# Editing a nanobody against an Arcanobacterium PTS EIIB protein

The starting nanobody covered a largely helical surface of the phosphotransferase system EIIB protein from Arcanobacterium, where leucines and alanines lie among acidic residues, bordered by a glycine-containing loop and the end of the chain. All structures and binding changes described here were computed, and none was observed experimentally.

Target sequence: MNELAEDFVLGLGGAENIIEAVPAYTRIRIEVGSIGAVNEDLLRAAGAHGVVRQKHYIQLIVGPSADELARAICDLIVA

Starting nanobody: QVQLVESGGGLVQAGGSLRLSCAASGSISTKGVGGWYRQAPGKERELVAAILRTDRTAYADSVKGRFTISRDNAKNTVYLQMNSLKPEDTAVYYCNFQLLRRLLGVNVLETYWGKGTPVTVSS

Predicted structure:
């Protein structure tokens, strides 16, 4: 989980670009500082089945491990 | 400090093959994302291939099935095997490493670029 979460954090533009990650069912809604720093190709390679972009939000479709993955991502953004 | 040294570029005929190498100083390639980007004259730099910390890979659609990215952790090196080369593959190829480094209590994204290695594919 930690290695996978690191791949997602790197695809999201680094820990400093991630404001919040909230899981819901099979998705993670991620608020980012800069949408331009998000790399969808890396997110799909890391295991996202889908990536939905909005102005400052990314929704990752990751499946049943969404809660565990969101927690791991949040652990990487906390100092 | 991390220093990236690219090699393997050059002139090759269409249908030929080249293998690019990117050697990193230090021990960071196994803890981050390695990648290759290219920039042709008058065009924006584009992602060609990436290899993730989990060894998962991503490829540009234009190179899928022809190019293979790989990594040798013992040599701290990322490779790009380029087969069935076409004139449109002509560009300067740059290696890239991205990693999270814990600095002053926070995880910071660090990005490193090579100087680039030119590849020319003649018809």
């Amino acid at each position: 989980m930690n290695e996978l979460a690191e791949d997602f954090v790197l695809g999201l533009g680094g820990a400093e670009n991630i404001i919040e990650a909230v899981p819901a069912y099979t998705r993670i809604r991620i608020e980012v500082g800069s949408i331009g720093a998000v790399n969808e190709d890396l997110l799909r390679a890391a295991g996202a089945h889908g990536v939905v972009r909005q102005k400052h939000y990314i929704q990752l479709i990751v499946g049943p491990s969404a809660d565990e993955l969101a927690r791991a991502i949040c652990d990487l953004i906390v100092a | 400090q991390v220093q990236l040294v690219e090699s393997g570029g050059g002139l090759v005929q269409a249908g030929g093959s080249l293998r690019l190498s990117c050697a990193a100083s230090g021990s960071i390639s196994t803890k981050g994302v390695g990648g290759w980007y290219r920039q042709a004259p008058g065009k924006e730099r584009e992602l060609v291939a990436a290899i993730l910390r989990t060894d998962r890979t991503a490829y540009a659609d234009s190179v899928k099935g022809r190019f293979t990215i790989s990594r040798d952790n013992a040599k701290n090196t990322v490779y790009l095997q380029m087969n069935s080369l076409k004139p449109e593959d002509t560009a300067v190829y740059y290696c890239n490493f991205q990693l999270l480094r814990r600095l002053l209590g926070v995880n910071v994204l660090e990005t490193y670029w090579g100087k680039g290695t030119p590849v020319t594919v003649s018809s």

Numbering is sequential along each chain rather than by an antibody scheme. Every edit was in the binder, and each step began from the best design so far and was compared with it.

## 1. T54K, R56H and L109P

The predicted outcome of T54K, R56H and L109P was a loss of binding. In CDR2, T54 had hydrogen-bonded to target D7 and R56 to the backbone of target A46, while L109 in CDR3 had rested on target G13 and G14. The variant could not be placed reliably, leaving the cause unclear, and was dropped.

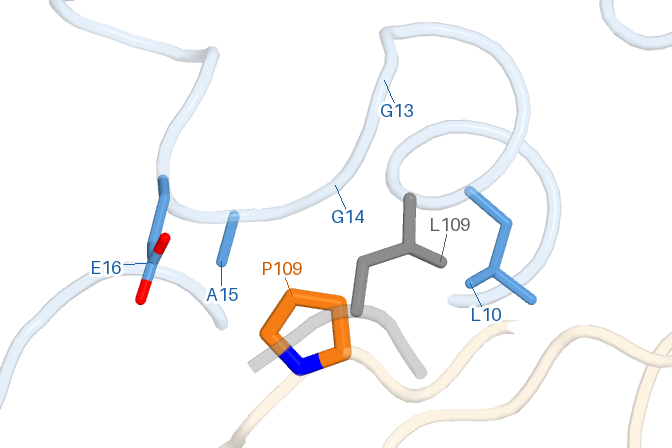
L109P near target G13, G14 and E16, with the old side chain gray, the new one orange and target residues blue. The close-ups each come from a single predicted structure, whose polar contacts are dashed; the text counts only contacts that most of the models share.

## 2. L52I and N107P

L52I and N107P greatly weakened predicted binding and were discarded. L52 in CDR2 had lain against target D7, A45 and A46, and N107 in CDR3 had hydrogen-bonded to the backbone of target L76. Proline cannot donate such a bond, which may have mattered, but no dependable binding geometry emerged.

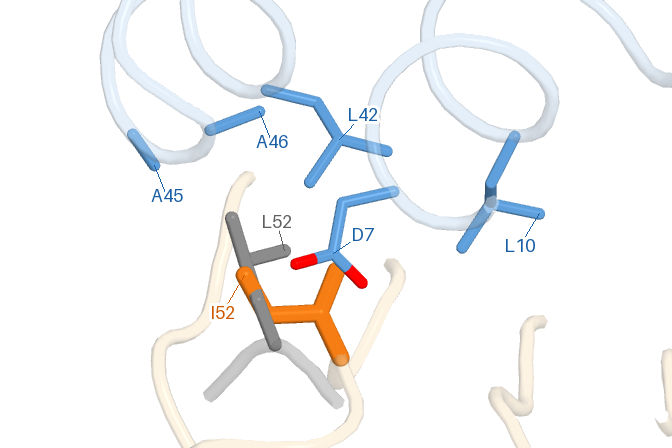
L52I near target D7, A45 and A46.

## 3. L52E and R53Y

With the CDR2 edits L52E and R53Y introduced, computed affinity fell sharply. R53 had formed a salt bridge with target E6. The new complex was uncertain, although glutamate at 52 would plausibly be repelled by target D7. Neither edit was kept.

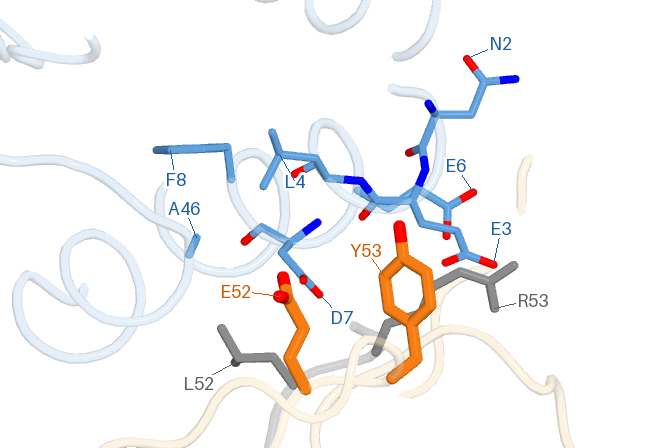
L52E and R53Y near target E3, E6 and D7, with the variant laid onto the earlier design's pose.

## 4. V33I and Q98L

For V33I and Q98L, predicted binding was up, and both were carried forward. I33 in CDR1 retained valine's contacts with target L10 and L42. Q98 in CDR3 had grazed target L10, and L98 grazed L42 too. Extra nonpolar surface probably suited these leucines, even though binder L109 lost contact with target G13.

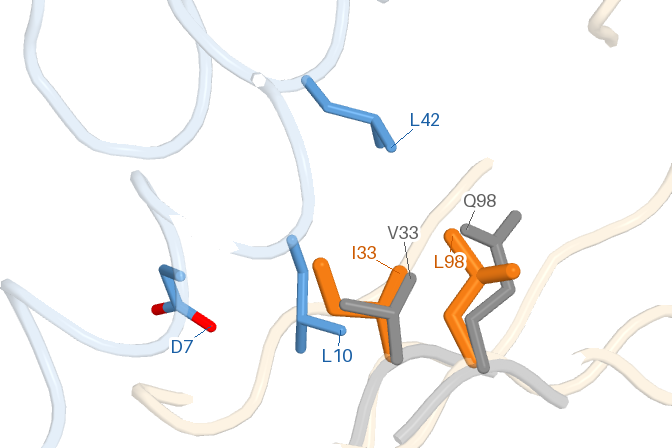
V33I and Q98L beside target L10 and L42.

## 5. L98F and R102N

With L98F and R102N, the binder was predicted to bind far worse, and both were rejected. Its position on the target was unresolved. Phenylalanine may have been too bulky beside target L10 and L42, but CDR3 also gave up R102, which had hydrogen-bonded to the backbone of target A79.

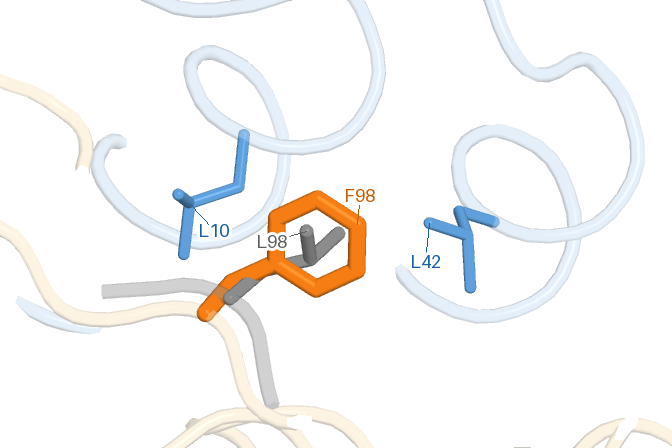
L98F near target L10 and L42, with the variant laid onto the earlier design's pose.

## 6. R53I and T54S

The modelled outcome of R53I and T54S was a large gain in binding, and the pair was retained. I53 gave up the salt bridge but packed against target E3, E6 and L10, keeping its backbone hydrogen bond to D7. S54 preserved threonine's hydrogen bonds to target D7. Binder R56 shifted from target A45 to L4, A58 met target A45, and L109 regained target G13. Closer packing may have outweighed the lost charge pair, though neither edit was tested alone.

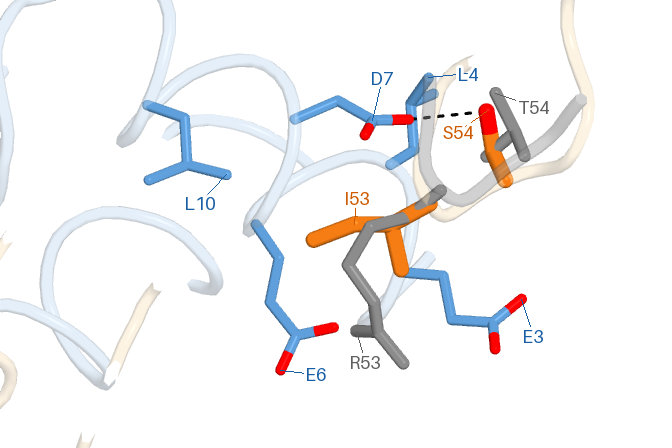
R53I and T54S beside target E3, E6, D7 and L10.

## 7. L100Y and V108D

The CDR3 edits L100Y and V108D weakened predicted binding and were set aside. Y100 touched target E6, V9 and L10 as leucine had, and position 108 still only brushed target E16. These contacts did not explain the loss, although aspartate near E16 could be repulsive.

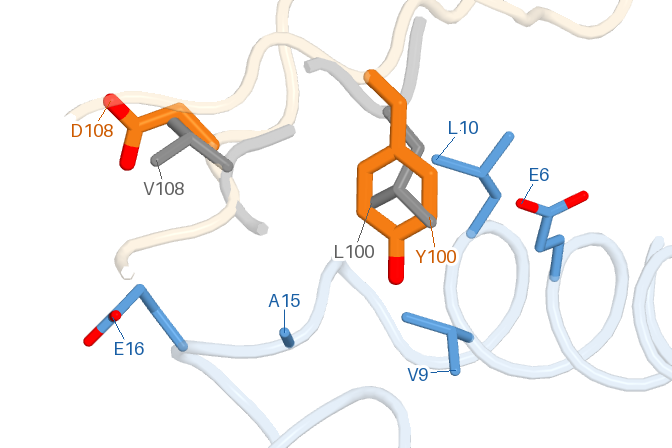
L100Y and V108D near target E6, V9, L10 and E16.

## 8. S54N, L99W and N107W

With S54N, L99W and N107W introduced, expected affinity fell steeply, and none was kept. N54 held its backbone bond to target D7 but lost the side-chain bond and the contact with E3. Binder R56 also stopped packing against target L4 and A46. In CDR3, W99 remained marginal to target L10, and W107 added packing against target L76 while still bonding to its backbone. The loosened CDR2 was a plausible cause.

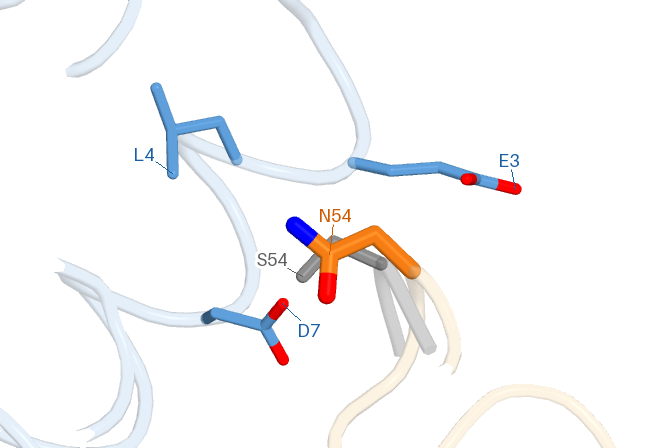
S54N beside target E3, L4 and D7.

## 9. R102P and L109A

For R102P and L109A, computed binding was up, and both entered the best design so far. P102 gave up arginine's hydrogen bond to target A79. A109 left target G13 and G14 and bonded through its backbone to E16. Binder G105 gained a backbone-to-backbone bond with target A79, while V106 and L98 settled against target A15 and L10, respectively. The smaller side chains may have let the CDR3 main chain approach more closely.

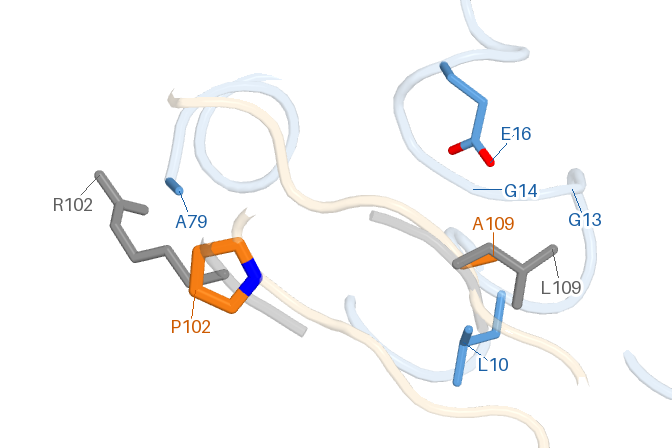
R102P and L109A near target G13, G14, E16 and A79.

## 10. L100F and A109S

With L100F and A109S, the binder ended up binding worse in the prediction, so both were dropped. F100 additionally reached target L76, but S109 lost the backbone bond to target E16. Binder G105 lost its bond to target A79, and V106 and N107 both disengaged from target A15. The added contact apparently did not compensate for the disturbed loop.

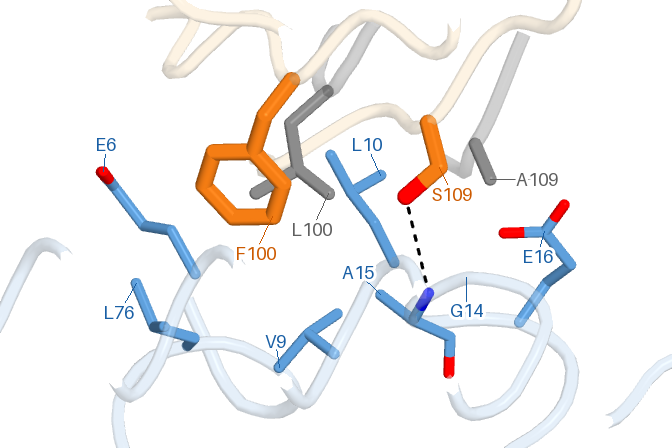
L100F and A109S near target L10, E16 and L76.

## 11. L52V and S54G

The predicted outcome of L52V and S54G was a loss of binding, and neither was adopted. The shorter V52 no longer reached target A46. G54, lacking a side chain, lost contact with target E3 and kept only its backbone bond to D7. Either loss could have contributed.

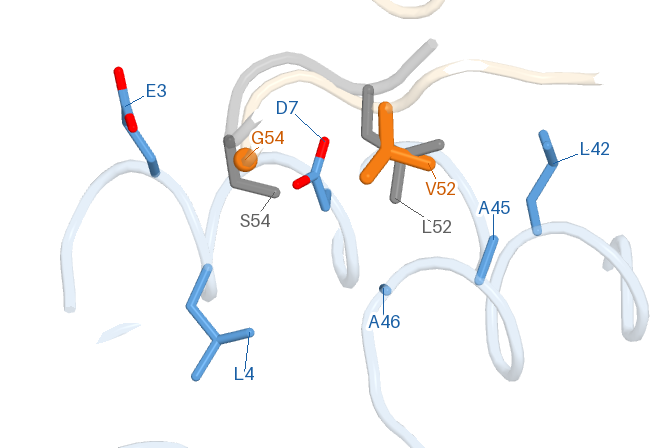
L52V and S54G near target E3, D7, A45 and A46.

## 12. G34K, R56L and V106L

G34K, R56L and V106L improved modelled binding and were all carried forward. Position 34 in CDR1 had no consistent contact before or after. L56 stayed against target A46, without arginine's hydrogen bond or its reach to L4. The longer L106 packed against target I77 instead of A15. Binder I33 gained contact with target D7, while L100 lost target V9. The nonpolar pairing with I77 may have helped, but it was not isolated.

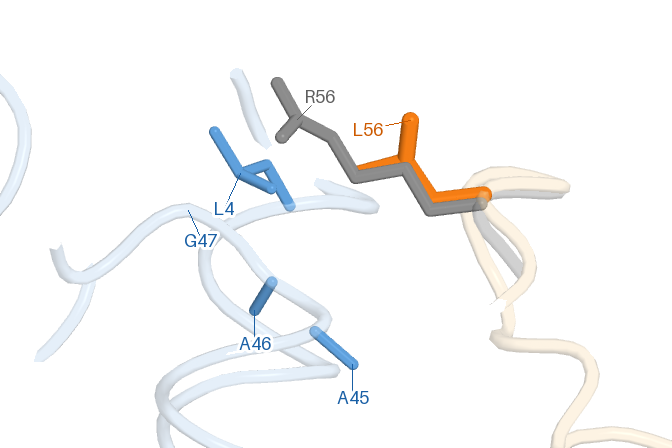
R56L beside target L4, A45 and A46.

## 13. G32V and L99V

With G32V and L99V introduced, predicted affinity held roughly steady, and the best design so far was unchanged. Both positions had only skimmed target L10. V99 still did, whereas V32 in CDR1 did not, and binder I53 lost its L10 contact. Both edited sites appeared peripheral.

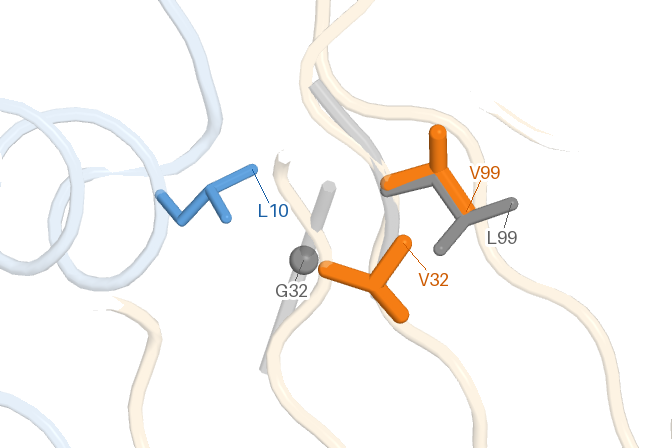
G32V and L99V near target L10.

## 14. A50S, L100I and G105Y

For A50S, L100I and G105Y, computed binding was sharply down, and the set was rejected. Position 50 in CDR2 remained at the fringe of target L42. I100 kept target E6 but lost L10. Y105 lost the backbone bond to target A79, and binder N107 lost its bond to target I77. Glycine's flexibility may have allowed this backbone pairing.

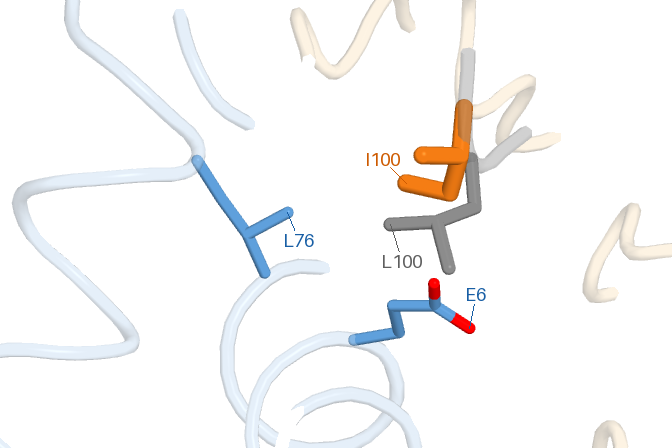
L100I near target E6 and L76, with the old binder laid onto the new pose.

## 15. L100S, G105F and A109S

With L100S, G105F and A109S, the binder was expected to bind worse, and none was retained. S109 added hydrogen bonds to target G13 and E16. However, the small, polar S100 lost its packing against target E6 and L10, and F105 lost the bond to target A79. Binder L106 left target I77, and N107 lost its backbone bonds to target A15 and I77. These losses probably outweighed the new bonds.

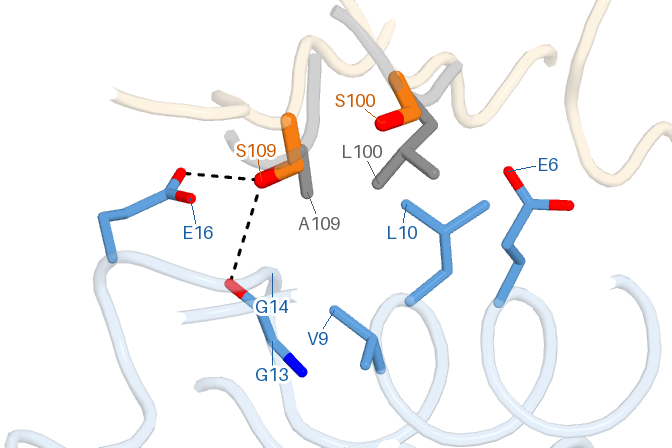
L100S and A109S near target E6, L10, G13 and E16.

## 16. I33P and L100F

The computed outcome of I33P and L100F was a large loss of binding, and both were discarded. No trustworthy arrangement of the complex was found. I33 had contacted target D7, L10 and L42, and L100 target E6 and L10, so both edits altered the cover over L10. Proline may also have distorted the binder's backbone.

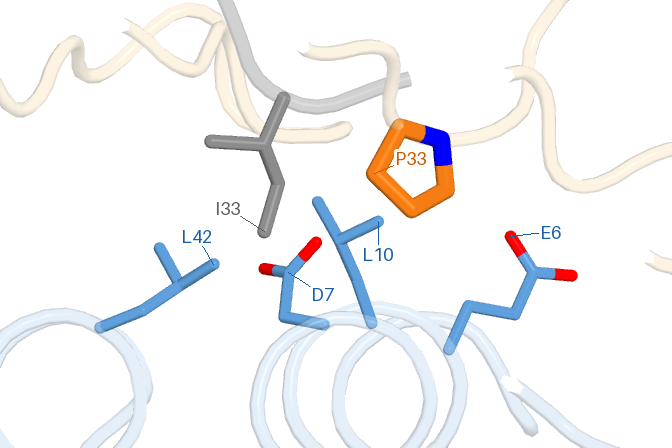
I33P near target D7, L10 and L42.

## 17. I33A and L56N

I33A and L56N weakened predicted binding and were not kept. A33 retained target L42 but fell short of D7 and L10. The polar N56 exchanged packing against target A46 for glancing contacts with L4, A45 and A46. Reduced nonpolar contact was the likely cause.

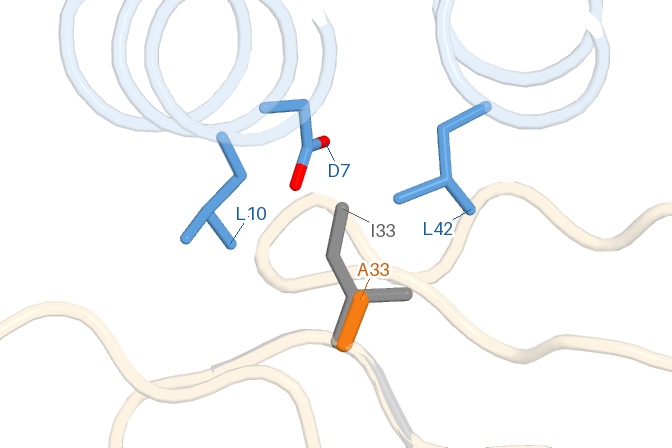
I33A near target D7, L10 and L42.

## What the predictions favor

The best design came from step 12 and was predicted to bind far better than the start, with a confidently modelled interface. It carried V33I, G34K, R53I, T54S, R56L, Q98L, R102P, V106L and L109A.

Final nanobody: QVQLVESGGGLVQAGGSLRLSCAASGSISTKGIKGWYRQAPGKERELVAAILISDLTAYADSVKGRFTISRDNAKNTVYLQMNSLKPEDTAVYYCNFLLLRPLLGLNVAETYWGKGTPVTVSS

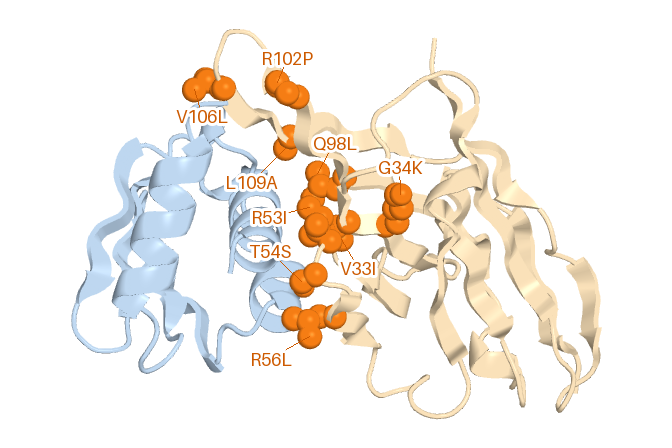
The final complex, with the target pale blue, the binder pale orange and side chains differing from the start as orange spheres.

Because edits came in groups, preferences at single positions remain inferences. The predictions favored medium-sized aliphatic side chains around target L10 and L42, supplied by binder I33, I53, L98 and L100, with L52 and L56 against target A46. The acidic helix suited a small hydroxyl side chain at binder 54, bonding to target D7. The salt bridge from binder 53 was dispensable, though binder K31 paired with target E6 in the final design.

In CDR3, the predictions favored backbone hydrogen bonds from G105, N107 and A109 to target A79, I77, A15 and E16, with L106 against target I77. Changes to avoid, on this evidence, were aromatic residues at binder 98, 100 or 105, alanine or proline at 33, loss of the hydroxyl at 54, and replacement of L52, L100 or N107, all of which appeared only in variants predicted to bind worse.